Target, a DUF6266 family protein from Pedobacter panaciterrae: MVYSRGHVVTPDGIQISSAEGKITFTWLPQKQSTYCQFTDLASFLVYNPEKERAVISQGKVNRYAQNFAMEIPADHLGDTVHYYISFASANGKLQGDSLYVGEKRWGNALYFAIYGRKKH

Starting binder: QNPPEDILVSILLKLVKKLRKIAKKQGASPEIYKALDFLERKVKERDGRMIGYADKALKAAYDEGLDLGKDIRVSIDGITLIINLLN

Predicted complex (target, then binder):
């Protein structure tokens, strides 16, 4: 397997949680550097293999936001969904590596590859 | 259970296939085909930047005015796409 060559820094401490039909990505603050800018734009890929459906959301938030919430379709209830994130520089010239955040069964229990949470 | 990279590769190859069908049907510019060929190559070689390259191809298709249809839905404030990967 060929390793990635993306210079834009991947998020630190990436987590996912869910409540009330939304999934929220959160990540930790990172110091600015040549390849880590507050203005780097996030791209999220959310994949449901049971429905063969992907949701890609790009350019809505930057690294400085440290969070992003998106709606998950109601017909995903009970399905296991996979989550990915990447950053790119604001001018689009530099791409970061794609990071697998984890998988989560939607609506009934939270399963994280990194962290887990319950809805309250 | 497939490794997370294998899942992502499969997703993005299906996206390439779907975007090529759209490009052919709507008479896309050579730039779109070049972007899709590049994306496919990077996905097959498991380049870690593959989501970023997919984002570029999708934005190029959107900016050219291709109708991405009900299978790919786009919002103006950055791109949010719901992609039905069924044929």
């Amino acid at each position: 397997m060929v390793y990635s060559r993306g210079h834009v820094v991947t998020p630190d401490g990436i987590q996912i949680s869910s409540a009330e039909g939304k999934i929220t990505f959160t990540w930790l603050p990172q110091k600015q550097s040549t390849y880590c800018q507050f203005t780097d734009l996030a791209s999220f890929l959310v994949y449901n293999p049971e429905k063969e459906r992907a949701v890609i959301s790009q350019g809505k938030v930057n690294r400085y936001a440290q969070n992003f919430a998106m709606e998950i379709p109601a017909d995903h209830l009970g399905d296991t969904v996979h989550y990915y994130i990447s950053f790119a520089s604001a001018n689009g010239k530099l791409q970061g590596d794609s990071l697998y955040v984890g998988e989560k069964r939607w609506g009934n229990a939270l399963y994280f590859a990194i962290y887990g949470r319950k809805k309250h | 259970q497939n490794p997370p990279e294998d899942i992502l590769v499969s997703i993005l190859l299906k996206l390439v296939k779907k975007l090529r069908k759209i490009a052919k049907k709507q008479g896309a510019s050579p730039e779109i085909y070049k972007a899709l060929d590049f994306l496919e190559r990077k996905v097959k070689e498991r380049d870690g930047r593959m989501i970023g390259y997919a984002d570029k191809a999708l934005k190029a298709a959107y900016d050219e005015g291709l109708d991405l249809g009900k299978d790919i839905r786009v919002s103006i404030d950055g791109i949010t796409l719901i992609i039905n990967l069924l044929n």

All structures and binding effects here were computed rather than measured, so experiments might show something different.

## Candidate 1: L8V and T80V

Binder L8, in helix 1, rested against target Y84, while T80, in strand 2, only grazed target V55, S57 and K60. Introducing L8V and T80V sharply lowered the predicted affinity. The variant could not be placed confidently on the target. The shorter valine may have fallen short of Y84, though either mutation could have been responsible.

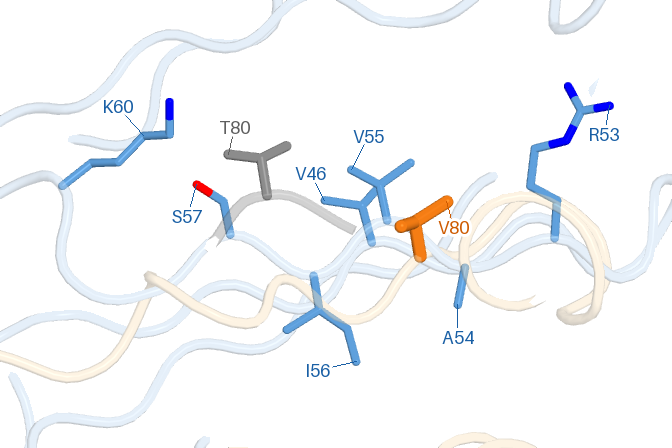
T80V laid onto the earlier pose near target V55, S57 and K60, with the old side chain gray, the new one orange and target residues blue. Only one of the repeated predictions is pictured each time, with dashes for its possible hydrogen bonds; the description keeps to bonds found in a majority of the models.

## Candidate 2: G48K

Binder G48 sat in a loop and hydrogen-bonded through its backbone to target S98. With G48K, computed affinity fell far below that of the working design, still the starting sequence. No reliable binding mode emerged. A long, charged side chain probably did not fit where the two backbones came so close.

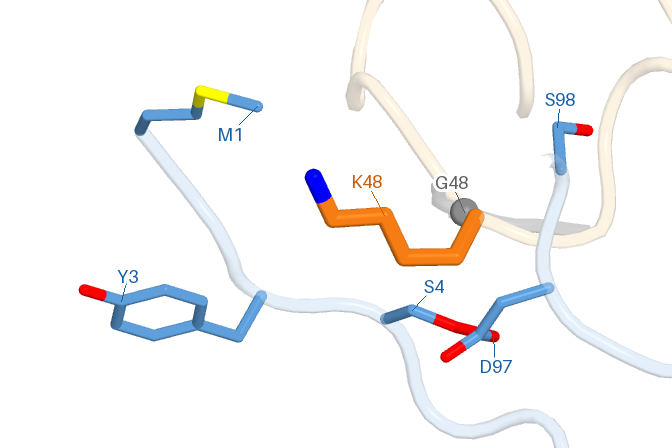
G48K laid onto the earlier pose near target D97 and S98.

## Candidate 3: P4V and R49Q

Binder P4, in helix 1, lay against target Y100 and made a backbone hydrogen bond to target Y84. Binder loop residue R49 touched target R5, G6 and Q95. P4V with R49Q likely made a much poorer binder than the working design. Its position on the target was uncertain. Losing proline's rigidity or arginine's reach could each have contributed.

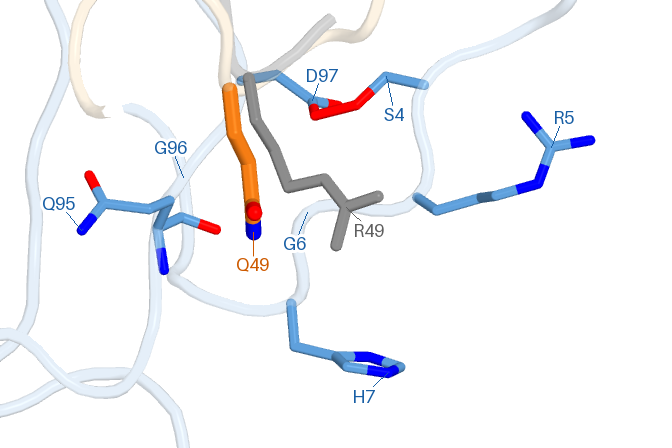
R49Q laid onto the earlier pose near target R5, G6, H7 and Q95.

## Candidate 4: P4F and K56E

Binder P4 met target Y84 and Y100, while K56, in helix 3, hydrogen-bonded to the backbone of target G92 and leaned on Q95. Carrying P4F and K56E, the binder was predicted to be far weaker than the working design. No dependable complex was found. Glutamate cannot donate lysine's hydrogen bond, and phenylalanine may have crowded the tyrosines, but these effects were not separated.

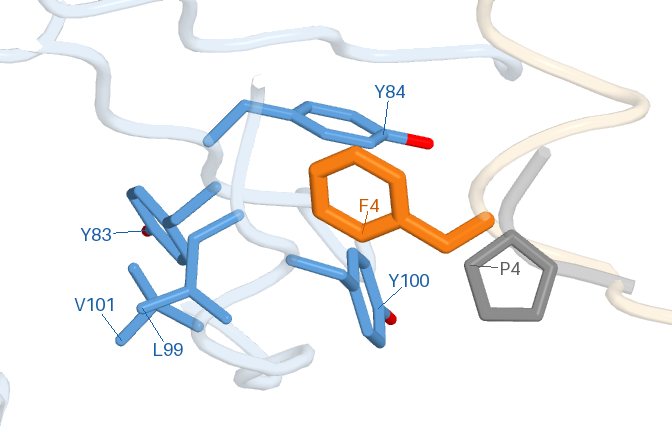
P4F laid onto the earlier pose near target Y84 and Y100.

## Candidate 5: P4S and R49K

These mutations replaced binder P4, beside target Y84 and Y100, and binder R49, beside target R5, G6 and Q95. Together they greatly reduced the modelled affinity. Binder S4 kept the proline's contacts, and K49 touched target H7 and Q95 but not R5 or G6. Keeping the positive charge was not enough to save the pair, suggesting that arginine's shape, proline's stiffness or both mattered.

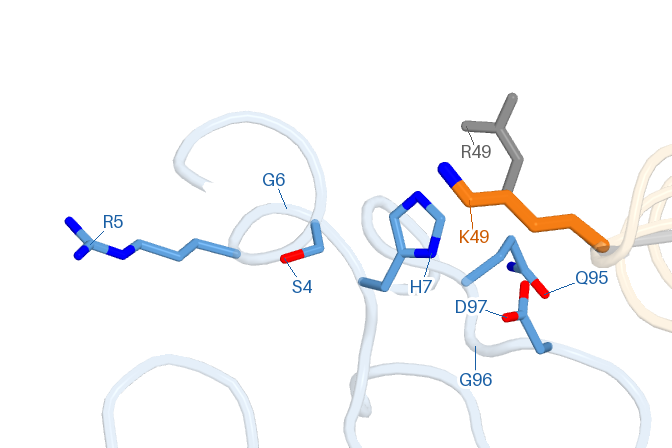
R49K with target R5, G6, H7 and Q95.

## Candidate 6: Q1S and L15V

Binder Q1 only brushed target E103, and L15, in helix 1, had no lasting target contact. With Q1S and L15V, predicted affinity decreased steeply relative to the working design. Neither new residue engaged the target steadily, and binder I7 lost its contact with target H82. Valine suits helices less well than leucine and may have disturbed helix 1, although Q1S could not be ruled out.

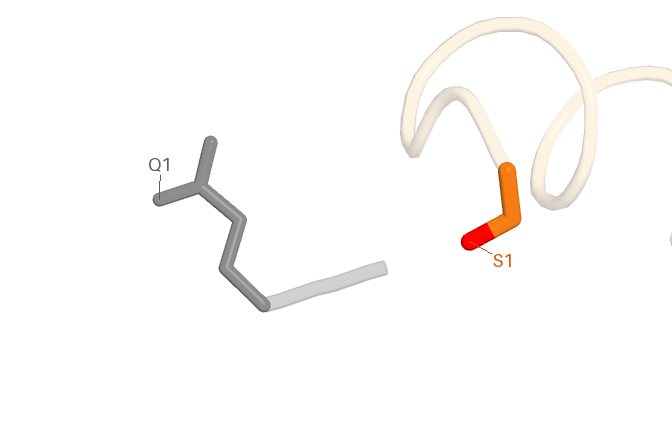
Q1S, with the old binder laid onto the new pose and no target residue near enough to draw.

## Candidate 7: E45M

Binder E45, in helix 2, made no persistent contact with the target. E45M likely gave a far poorer binder than the working design. The variant had no convincing placement, and the contacts did not explain why.

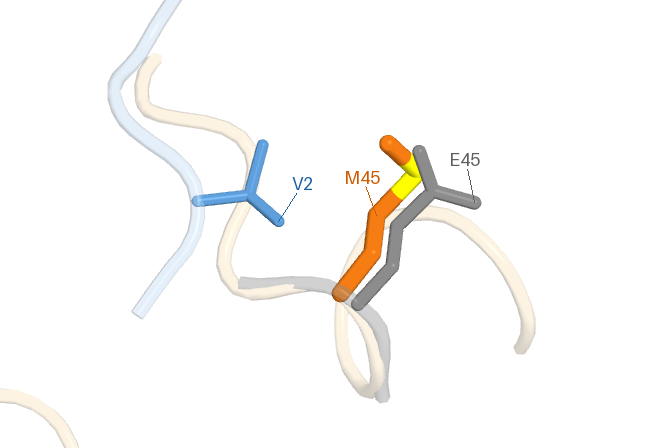
E45M laid onto the earlier pose near target V2.

## Candidate 8: I79D and I82M

Binder I79, in the loop before strand 2, skimmed target Q58, and I82, within that strand, rested on target V55. Carrying I79D and I82M, the binder was predicted to be far stronger, and it became the working design.

Binder D79 formed a backbone-to-backbone hydrogen bond with target Q58 and lay against K60. Binder M82 kept target V55 and also reached R53, while binder K59 gained a contact with Q58. Aspartate plausibly suited the neighboring positive lysine better than isoleucine had, and flexible methionine could extend farther across the target strand. The gain could be credited only to the pair.

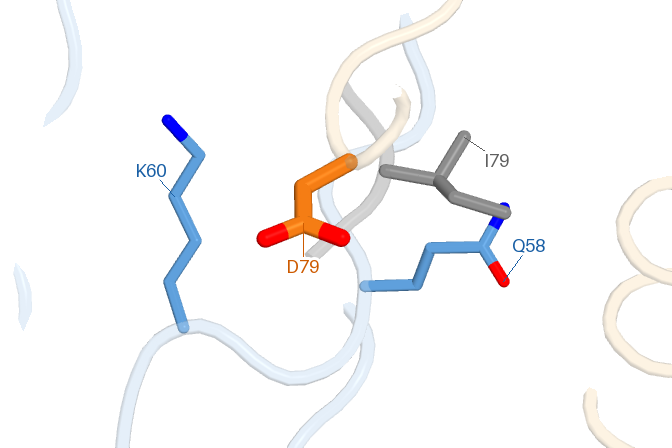
I79D with target Q58 and K60.

## Candidate 9: I7N and I83Y

Binder I7, in helix 1, nestled against target Y47 and H82. Binder I83, in strand 2, paired its backbone with target A54 and touched I56. Introducing I7N and I83Y cut the expected affinity severely. No trustworthy pose resulted. Polar asparagine may have weakened the packing against the rings, or bulky tyrosine may have pushed the paired strands apart.

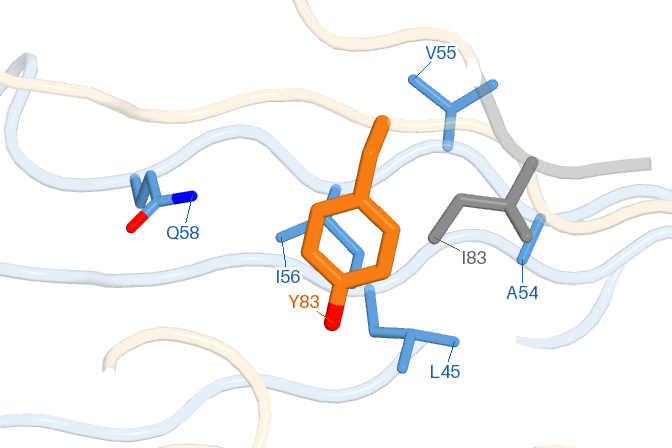
I83Y laid onto the earlier pose near target L45, A54 and I56.

## Candidate 10: L85I and L86G

In the binder's C-terminal loop, L85 touched target Y47 and E52 and shared a backbone hydrogen bond with E52. Binder L86 also lay against E52. With L85I and L86G, computed affinity dropped far below the working design's. The bound arrangement was unclear. Isoleucine's branch near the backbone might have strained the pairing, while glycine removed a side chain and probably loosened the tail.

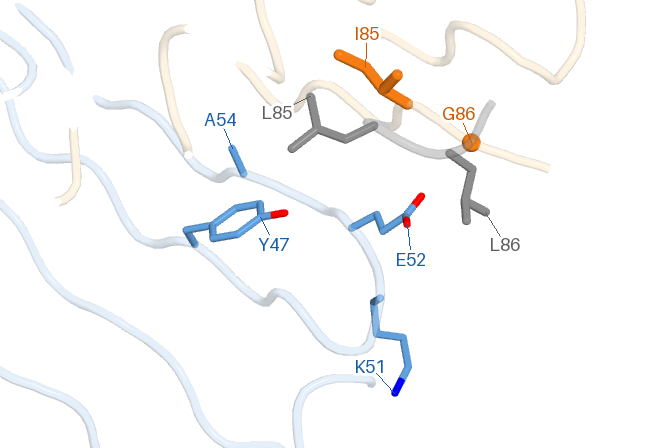
L85I and L86G with target Y47, K51, E52 and A54.

## Candidate 11: P4R and L85Y

Binder P4 contacted target Y84 and Y100, and binder L85 contacted target Y47 and E52. P4R with L85Y likely produced a much poorer binder than the working design. It could not be positioned with any certainty. Both replacements were larger, so crowding against the target's tyrosines was a possible cause at either site.

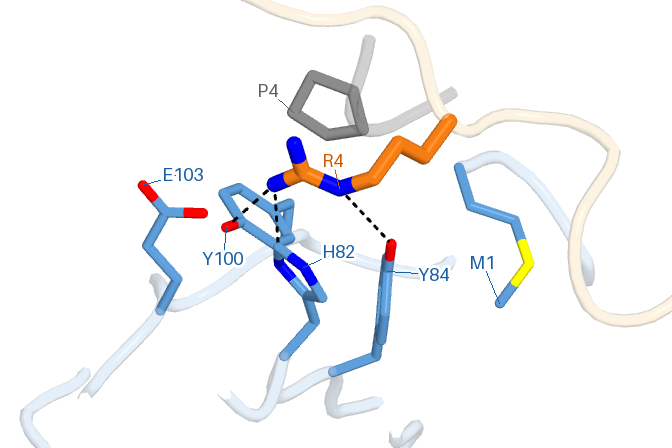
P4R with target H82, Y84, Y100 and E103.

## Candidate 12: L86K

Binder L86 held a nonpolar side chain against the acidic target residue E52. Carrying L86K, the binder was predicted to be stronger than the working design, and the mutation was kept. Binder K86 still lay against E52. Lysine probably preserved the packing with its long carbon chain while adding a complementary charge, although no salt bridge was modelled for it.

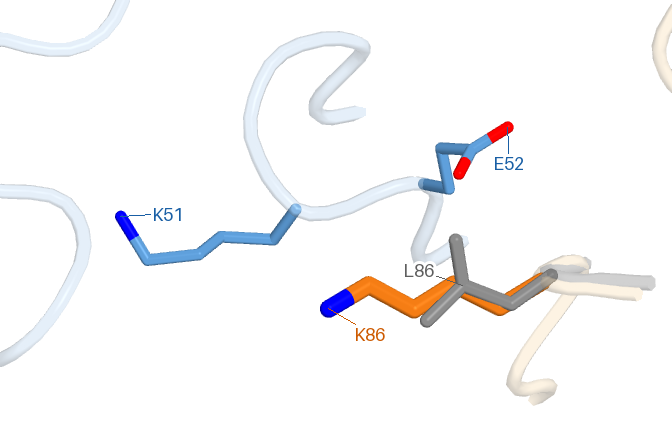
L86K with target K51 and E52.

## Candidate 13: R49V and M50L

In the working design, R49 hydrogen-bonded to target H7 and touched H7, Q95 and G96. Binder M50, in helix 3, made only glancing contact with target S98. Introducing R49V and M50L lowered the predicted affinity by a wide margin. No well-defined complex emerged. Valine lacks arginine's length and side-chain hydrogen bonding, a plausible cause, but M50L may have contributed.

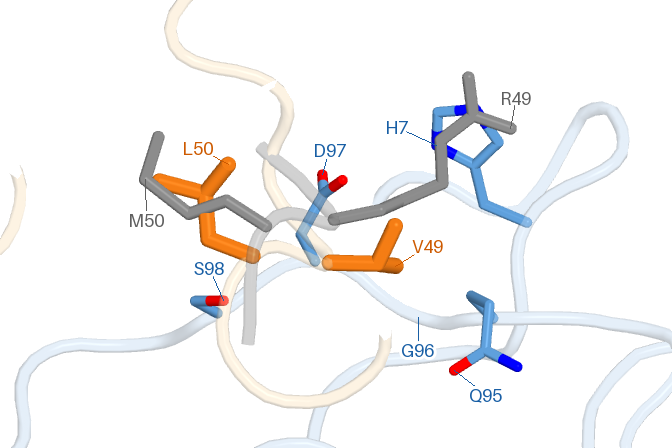
R49V and M50L laid onto the earlier pose near target H7, Q95, G96 and S98.

## Candidate 14: P4N and L85I

Binder P4 still sat by target Y84 and Y100, and binder L85 by target Y47 and E52. With P4N and L85I, modelled affinity decreased greatly relative to the working design. The new contacts could not be read reliably. Both sites may have depended on exact side-chain shape, which would fit the earlier losses there, but neither had been mutated alone.

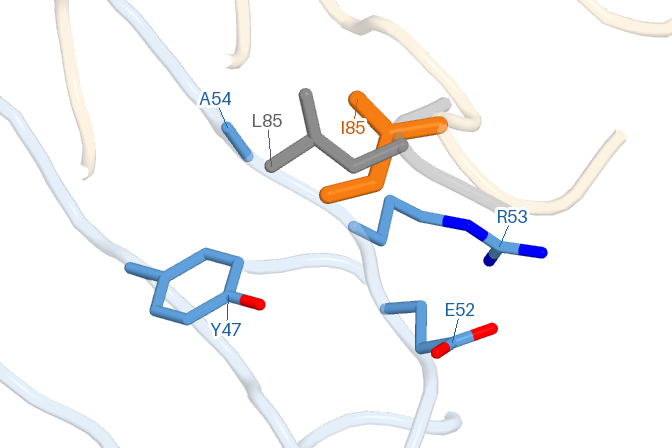
L85I with target Y47, E52, R53 and A54.

## Candidate 15: I7M and G48A

Binder I7 lay against target Y47 and H82, and binder G48 held target S98 through backbone hydrogen bonding. I7M with G48A was predicted to give a better binder than the working design, and both mutations were carried forward.

Binder M7 kept the isoleucine's partners and added target Y84. Binder A48 preserved the bonding to S98 and gained contact with target D97. Methionine's flexibility probably let it settle among the aromatic rings, and position 48 seemed to have room for a methyl group though not for lysine. Either mutation, or both, could have supplied the gain.

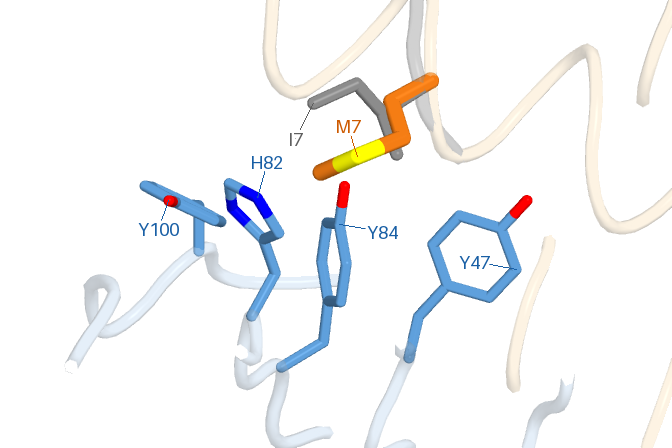
I7M with target Y47, H82, Y84 and Y100.

## Candidate 16: M50L and I51Y

Binder M50 scarcely reached target S98, whereas I51, also in helix 3, sat against target L45, Y84, S86 and S98 and made a backbone hydrogen bond to S98. Carrying M50L and I51Y, the binder was expected to be far weaker, so the working design stood.

The binder shifted on the target. Its Y51 lay against target I56, S57 and Q58, and the backbones of L50 and Y51 hydrogen-bonded to Q58. Binder I11, D79 and T80 gained contacts with target A54, S57 and V55, respectively, but binder P4 lost target Y84 and Y100, and binder M7 lost target H82. Tyrosine was probably too large for the isoleucine's site, although M50L could have shared the blame.

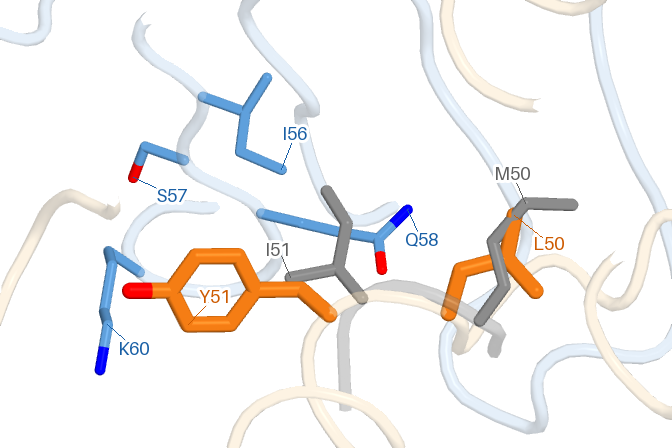
I51Y and M50L near target I56, S57, Q58 and K60, with the old binder laid onto the new pose.

## The resulting design

The best design was candidate 15, which carried I7M, G48A, I79D, I82M and L86K and was predicted to bind far more strongly than the starting binder.

Final sequence: QNPPEDMLVSILLKLVKKLRKIAKKQGASPEIYKALDFLERKVKERDARMIGYADKALKAAYDEGLDLGKDIRVSIDGDTLMINLKN

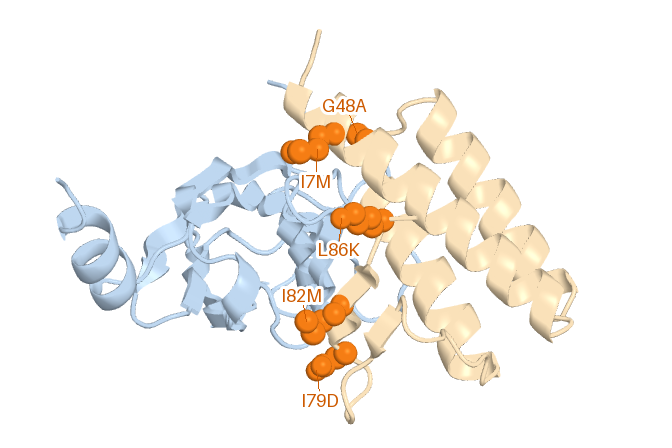
The whole final complex, with the target pale blue, the binder pale orange and the side chains that differ from the start as orange spheres.

## What the predictions favored

The predictions favored nonpolar, nonaromatic side chains over target L45, Y47, H82, Y84 and Y100, supplied by binder P4, M7, L8, I11 and I51. Nearby, they favored a small residue at binder position 48, whose backbone bonded to target S98, and arginine at 49, reaching target H7, Q95 and G96. Binder D55 and K56 added hydrogen bonds to target S43 and G92.

Along the target's E52 to Q58 stretch, the favored design paired backbones through binder D79, L81, I83 and L85, with M82 resting on target V55 and P73. Complementary charges flanked this pairing: binder D77 and D79 by target K60, and binder K14 and K86 by target E52. D77 and K14 formed the salt bridges.

The predictions argued against lysine at binder position 48 and, for unexplained reasons, methionine at 45. Less certainly, because these mutations came in pairs, they argued against tyrosine at 51, 83 or 85, a polar residue at 7, a shorter one at 8, an acid at 56, glycine at 86, and replacing P4, R49 or L85.